CinA C-terminal domain-containing protein from Paenalcaligenes hominis, shown here as what may be one domain of it, poses a mixed chemical problem. The targeted site combines a β-strand, whose backbone can hydrogen-bond with a partner strand, with greasy side chains, small residues near a helix start, and scattered acids. A binder must cover the nonpolar surface without leaving polar groups or charges poorly matched. Every structure and every verdict below is a model's prediction; no binding has been measured.

Target sequence: MSTQAQPLINRLFELKLTITTVESCTAGLVASLLSEHPKAGSLLESGLVTYTPESKMDLLGIHPGIFEKYNLTSEKVAHEMAVGAAKLTRATTVIATTGVLDDTAEPEIPAGTVCFAWLYKMGETKPKLFTRTHVFDGSEQDRCQQAALYALTLAAELYEQHVHSKDAKHS

Starting minibinder, 85 residues: SKPDADYLYIDPERGVKLLKKLLKKVGIDLSEEEVKKILEEAKKAEPVESFEELKEKIKEEGEKRKKEGIVVLRLNGLYYIVVFK

In the starting model, the binder's first strand lies along target residues Gly47 to Val49, and its Leu8 shares a backbone hydrogen bond with Gly47. Binder helix 1 places Leu22, Lys25 and Val26 over the target's Leu59, with Leu22 also reaching Leu48 and Leu88. Phe51, on helix 3, covers the target's Ala27, Gly28 and Leu29. Lys85 forms a salt bridge with the target's Asp58.

This is the first working design. A step's edits are carried forward only if the design ranks better; otherwise the next step returns to the same working design.

Q: What do Arg14Trp, in a loop, and Tyr80Asp, on strand 3, do together?

A: The pair is predicted to be very harmful, and neither edit is kept. In the working design, the Arg14 side chain hydrogen-bonds to the backbone of the target's Gly41, while Tyr80 only grazes Ala31 and Ser32. The variant has no reliable modelled placement, so its new contacts can't be read. Trp cannot replace arginine's positive charge, which may matter, but the edits are not separated.

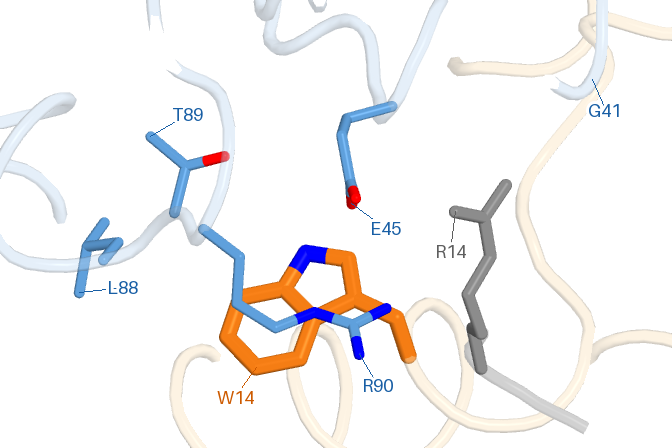
Arg14Trp near the target's Gly41, Glu45, Leu88, Thr89 and Arg90, with the old side chain in gray, the new one in orange and target residues in blue. The close-ups each come from a single predicted structure, whose polar contacts are dashed; some don't hold up in repeat predictions, and the text doesn't count them.

Q: On helix 3, how does the working design respond to Phe51Gly with Glu52Asn?

A: It ranks far worse. Phe51 starts out against the target's Ala27, Gly28 and Leu29, and Glu52 makes slight contact with Gln141. Glycine has no side chain to cover that patch, a likely contributor to the loss. The model doesn't settle on a dependable pose, however, and Glu52Asn may also play a part.

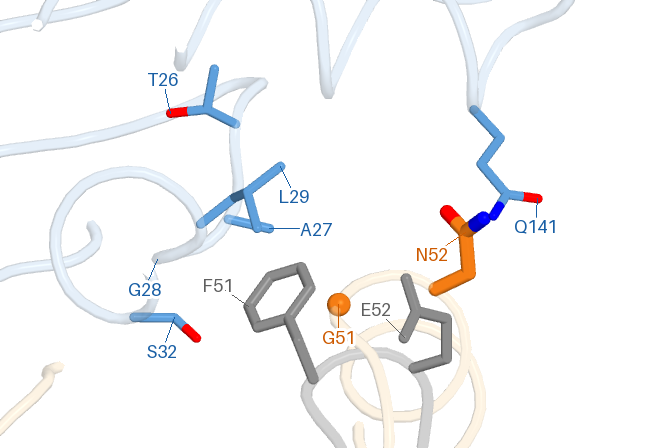
Phe51Gly and Glu52Asn beside the target's Thr26, Ala27, Gly28, Leu29, Ser32 and Gln141.

Q: Can two positions take a larger aliphatic side chain, through Ala5Ile on strand 1 and Val26Ile on helix 1?

A: The combination is predicted to be harmless, with essentially no change in rank, so the working design stays as it was. Ile5 still rests on the target's Tyr51, as Ala5 did. At position 26, contact with Leu59 gives way to a light touch on Asp58. Both edits preserve nonpolar character, which probably helps them pass.

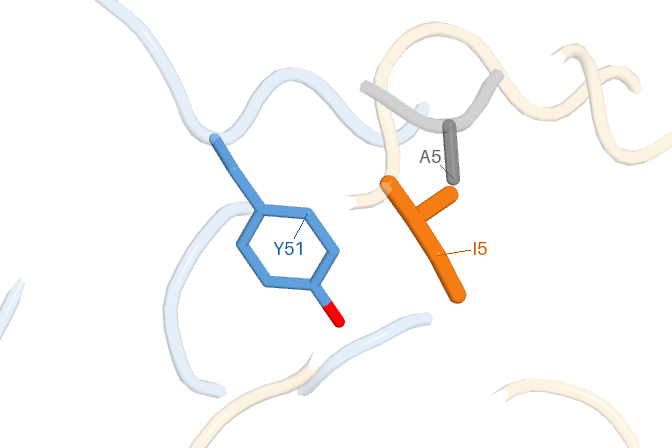
Ala5Ile beside the target's Tyr51, with the old binder laid onto the new pose.

Q: What follows from Ala5Gly on strand 1 and Phe51Met on helix 3?

A: This pair is expected to reduce affinity greatly, and it is dropped. Before the edits, Ala5 meets the target's Tyr51 and Phe51 covers Ala27, Gly28 and Leu29. Met is nonpolar but lacks phenylalanine's aromatic ring, a possible reason for the drop. With no trustworthy pose and two edits made at once, the cause remains open.

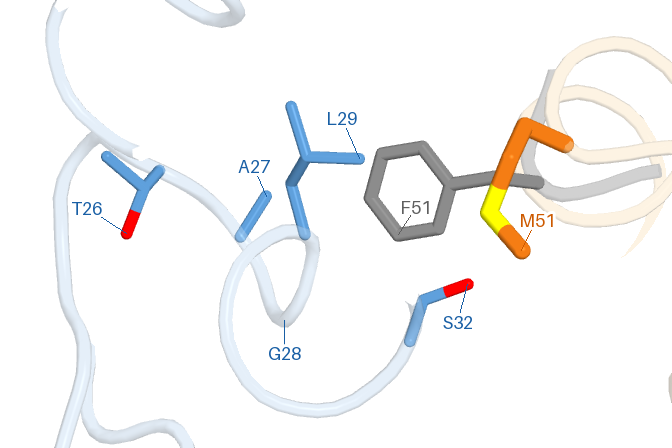
Phe51Met near the target's Thr26, Ala27, Gly28, Leu29 and Ser32, with the variant laid onto the earlier design's pose.

Q: And if Tyr9Asp, on strand 1, is combined with Phe51Tyr?

A: The variant is predicted to bind much more weakly. Tyr9 had packed against the target's Gly41, Leu44 and Glu45, so aspartate puts a negative charge near an acid, and repulsion is a plausible cost. Phe51Tyr keeps the ring but adds a hydroxyl. Its own effect is hidden by the pairing, and the uncertain pose offers no further help. Both edits are set aside.

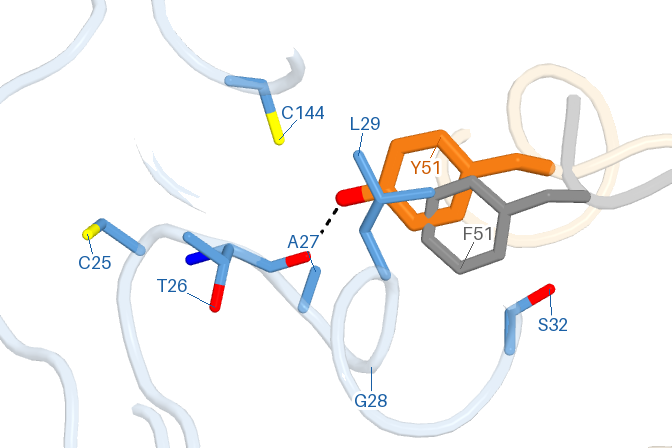
Phe51Tyr near the target's Cys25, Thr26, Ala27, Gly28, Leu29, Ser32 and Cys144.

Q: What is the effect of Leu22Phe on helix 1 with Asn76Met in a loop?

A: The working design keeps its original residues, because this version ranks worse. Phe22 retains all three of leucine's partners on the target, Leu48, Leu59 and Leu88. Met76 gains contact with Glu36, and Asp6 gains a hydrogen bond to Ser55. The contact changes look favorable on paper, so they don't explain the decline.

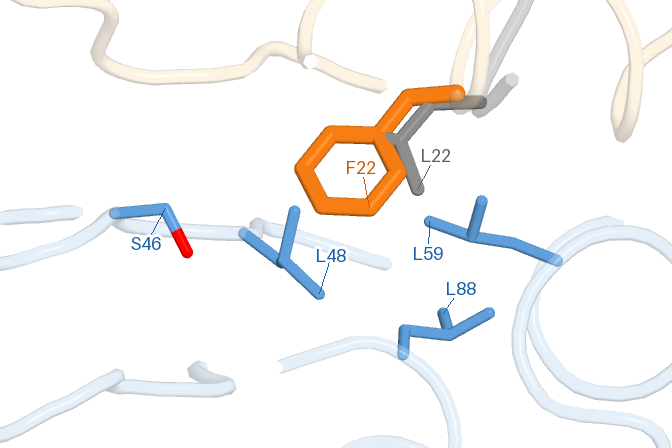
Leu22Phe among the target's Ser46, Leu48, Leu59 and Leu88.

Q: How do Leu8Tyr on strand 1 and Tyr80Gln on strand 3 fare?

A: They leave the predicted ranking about level, and the working design is not updated. Leu8's backbone hydrogen bond with the target's Gly47 is no longer listed, but Tyr8 now packs on Leu59. Gln80 loses the already faint contact with Ala31 and Ser32. The new contact at Leu59 may offset the lost one.

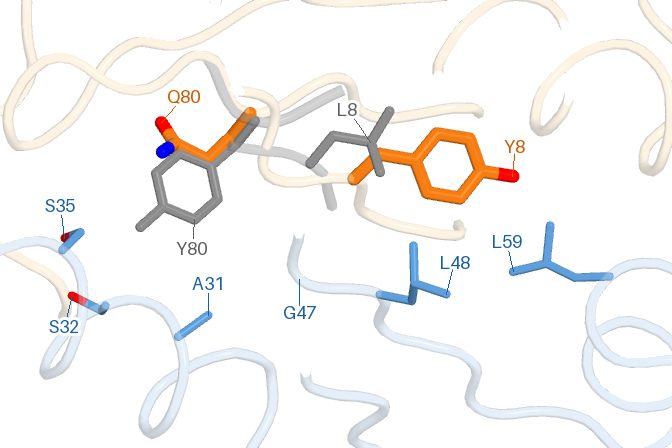
Leu8Tyr and Tyr80Gln near the target's Ala31, Ser32, Ser35, Gly47, Leu48 and Leu59.

Q: What changes with Lys2Leu near the binder's start and Asp6Val on strand 1?

A: The pair is expected to enhance affinity by a large margin. Both edits are carried forward, giving a new working design. Leu2 stays on the target's Tyr51, where Lys2 had been. Asp6 had only brushed Val49, Thr50, Ser55 and Leu59; Val6 packs on Val49 and pairs with it through a backbone hydrogen bond. Replacing two charged side chains with nonpolar ones probably suits this surface, though the share owed to each is unknown.

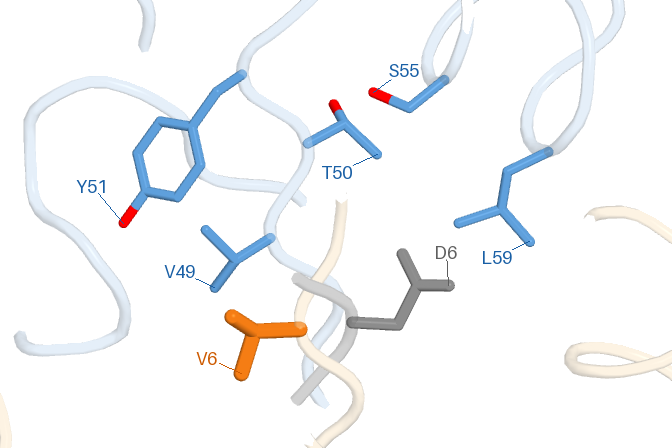
Asp6Val near the target's Val49, Thr50, Tyr51, Ser55 and Leu59.

Q: Starting from this new working design, what do Ile10Leu and Phe51His do?

A: Nothing much: the result is predicted to be neutral, and neither edit is adopted. Leu10 keeps contact with the target's Ser35 and Ala40 and adds Leu44. His51 still packs on Ala27 and Leu29, and its side chain hydrogen-bonds to their backbones. That polar contact may compensate for lost greasy surface.

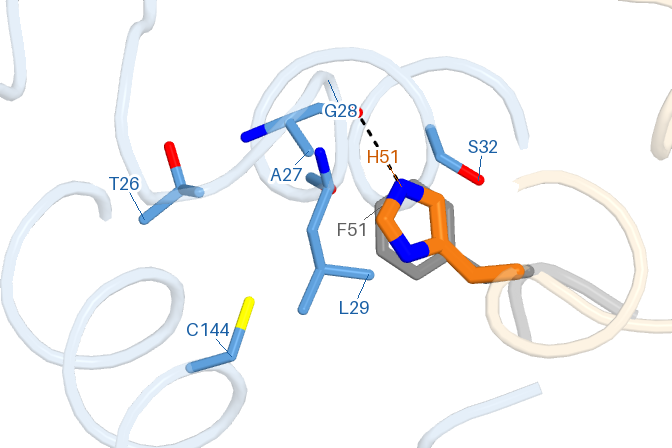
Phe51His near the target's Thr26, Ala27, Gly28, Leu29, Ser32 and Cys144.

Q: Does the ranking move with Asp4Tyr in the leading loop and Ile10Ala on strand 1?

A: Barely, if at all; the pair is predicted to be harmless, and the working design stands. Tyr4 packs on the target's Glu54 and Ser55 and also hydrogen-bonds to Asp58. Ala10 gives up Ser35 but keeps Ala40. The extra contacts from the larger Tyr4 could be balancing the smaller side chain at position 10.

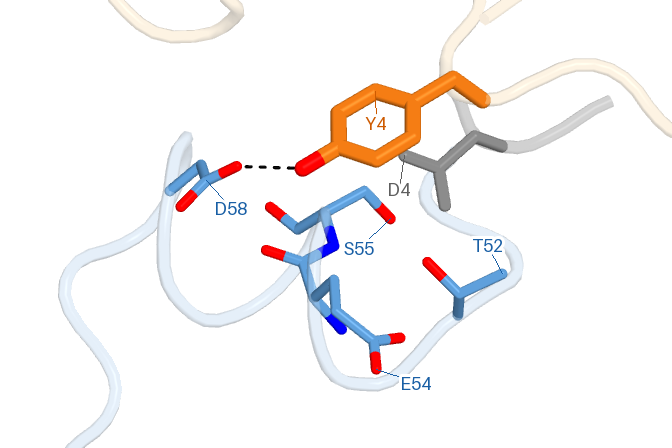
Asp4Tyr beside the target's Thr52, Glu54, Ser55 and Asp58.

Q: What happens with Pro3Tyr and Leu8Gln?

A: The variant ranks worse and is not kept. Tyr3 makes only marginal contact with the target's Tyr51, where Pro3 had packed. Gln8 keeps the backbone pairing with Gly47 and adds a side-chain hydrogen bond to the backbone of Gly28. Placing a polar side chain where leucine sat may still carry a cost, but the loosened contact at position 3 is an equally open explanation.

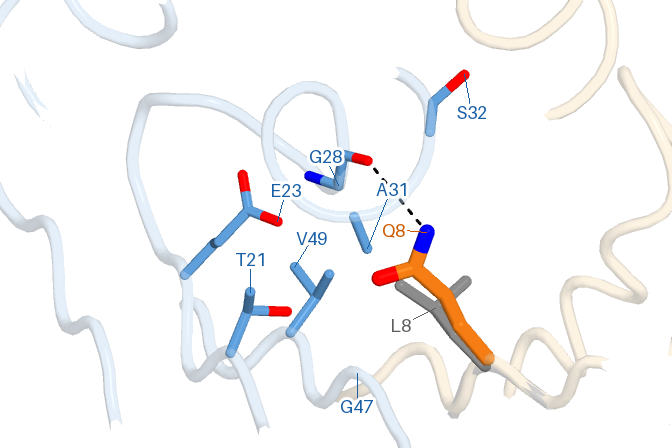
Leu8Gln near the target's Thr21, Glu23, Gly28, Ala31, Ser32, Gly47 and Val49.

Q: Is there room for Ile10Gln on strand 1 and Glu52Tyr on helix 3?

A: The model sees no meaningful difference, so the working design remains in place. Gln10 stays on the target's Ser35, loses Ala40, and hydrogen-bonds to the backbone of Gly41. Tyr52 keeps Glu52's contact with Gln141 and adds a hydrogen bond to its backbone. New polar contacts plausibly make up for the lost packing.

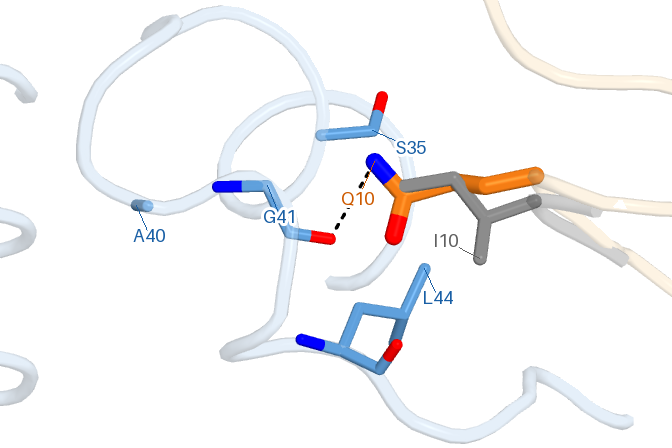
Ile10Gln near the target's Ser35, Ala40, Gly41 and Leu44.

Q: How does the working design take Leu2Pro and Leu78Glu, the latter on strand 3?

A: Badly: it is predicted to bind far more weakly, and both edits are discarded. Pro2 still meets the target's Tyr51. Glu78 keeps Ser35 but loses Ala31, and nearby Ile10 loses both Ser35 and Ala40. A negative charge in a mostly nonpolar patch is a likely problem, although Leu2Pro cannot be cleared.

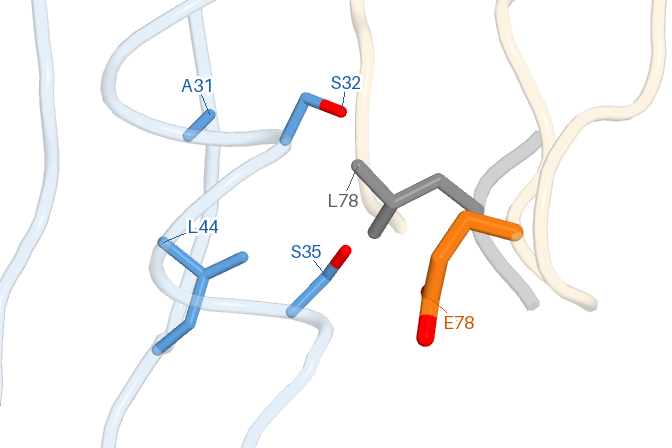
Leu78Glu near the target's Ala31, Ser32, Ser35 and Leu44.

Q: What do Leu2Met and Lys21Asn, on helix 1, bring?

A: Together they are predicted to be harmful, so the working design does not change. Met2 holds the same contact with the target's Tyr51. Asn21 loses lysine's light touch on Leu88. That is a small change, and the contacts don't really account for the lower rank.

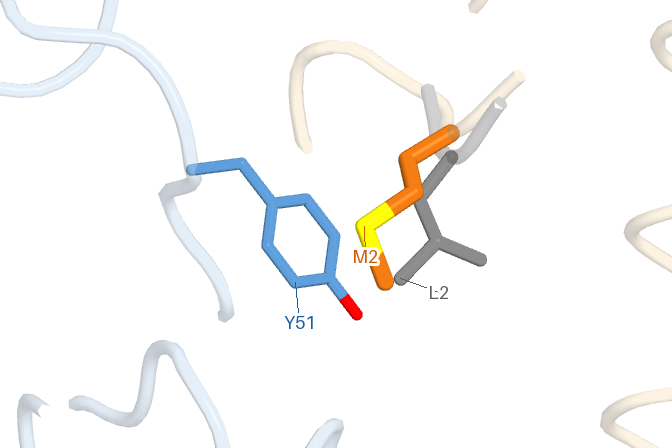
Leu2Met beside the target's Tyr51.

Q: What if Ala5Arg is combined with Leu22Phe?

A: This version ranks far worse, and the working design is retained. Arg5 packs on the target's Ser55 and forms a salt bridge with Asp58, while Phe22 again keeps Leu48, Leu59 and Leu88. Pro3, however, loses Tyr51. The visible gains sit awkwardly with so large a drop, and the contacts leave it unexplained.

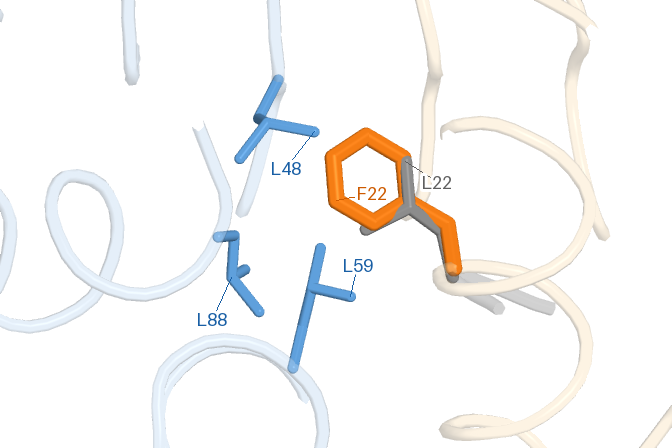
Leu22Phe among the target's Leu48, Leu59 and Leu88.

Q: What do two aromatic-to-aliphatic edits on strand 1, Tyr7Ile and Tyr9Ile, do?

A: They are expected to enhance affinity greatly, and both enter the working design. Tyr7 had packed on the target's Leu48 and Leu59, while Tyr9 had no steady contact. Ile7 now packs on Val49 and Ile9 on Gly47, each with a backbone hydrogen bond to the same residue. Val6 gives up its own pairing with Val49, and Phe51 adds Ser32. Smaller, fully nonpolar side chains may suit this strand better, but the two edits are not separated.

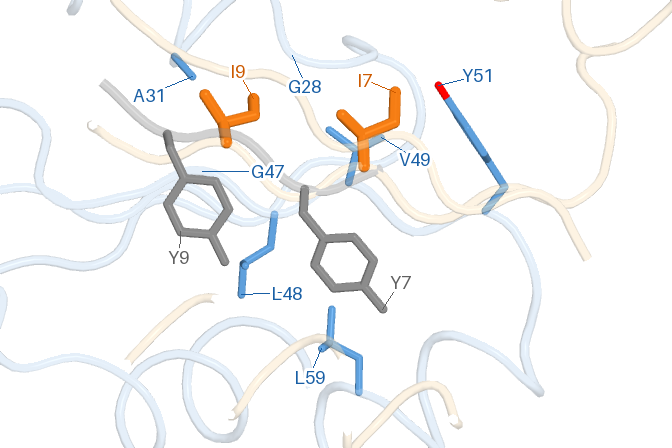
Tyr7Ile and Tyr9Ile near the target's Gly28, Ala31, Gly47, Leu48, Val49, Tyr51 and Leu59.

That working design is the overall best, ranking far better than the start. It carries Lys2Leu, Asp6Val, Tyr7Ile and Tyr9Ile.

Final design: SLPDAVILIIDPERGVKLLKKLLKKVGIDLSEEEVKKILEEAKKAEPVESFEELKEKIKEEGEKRKKEGIVVLRLNGLYYIVVFK

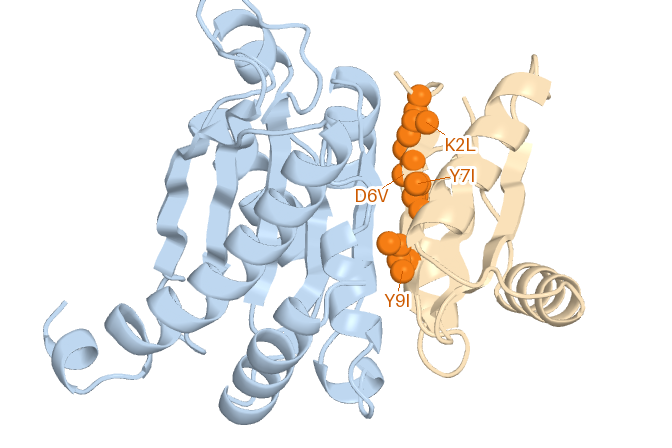
The whole final complex, with the target in pale blue, the binder in pale orange, and the side chains that differ from the start as orange spheres.

What does this target want from a binder? The predictions favor a nonpolar first strand: Val6, Ile7 and Ile9 in the final design, with backbone pairing to the target's Gly47 and Val49. Leu8 adds contact with Leu59; Tyr was tolerated there, while Gln appeared in a pair that ranked worse. Leu2 suits the patch at Tyr51, and both pairs that replaced it lost ground.

On helix 1, Leu22 is the safer choice over Leu48, Leu59 and Leu88, since Phe appeared only in losing pairs. On helix 3, Phe51 covers Ala27, Gly28, Leu29 and Ser32. His was tolerated in a later design, whereas Gly, Met and Tyr each came in pairs that fell sharply. Position 10 is forgiving, accepting Leu, Ala and Gln.

Charge needs a partner. Arg14 at Gly41's backbone and Lys85 at Asp58 are worth keeping, though Lys85 was never varied. Acids at positions 9, 78 and 80 are best avoided: each came in a pair that ranked far worse, though none was tested alone. Nor is a new salt bridge enough by itself, as the pair containing Ala5Arg shows.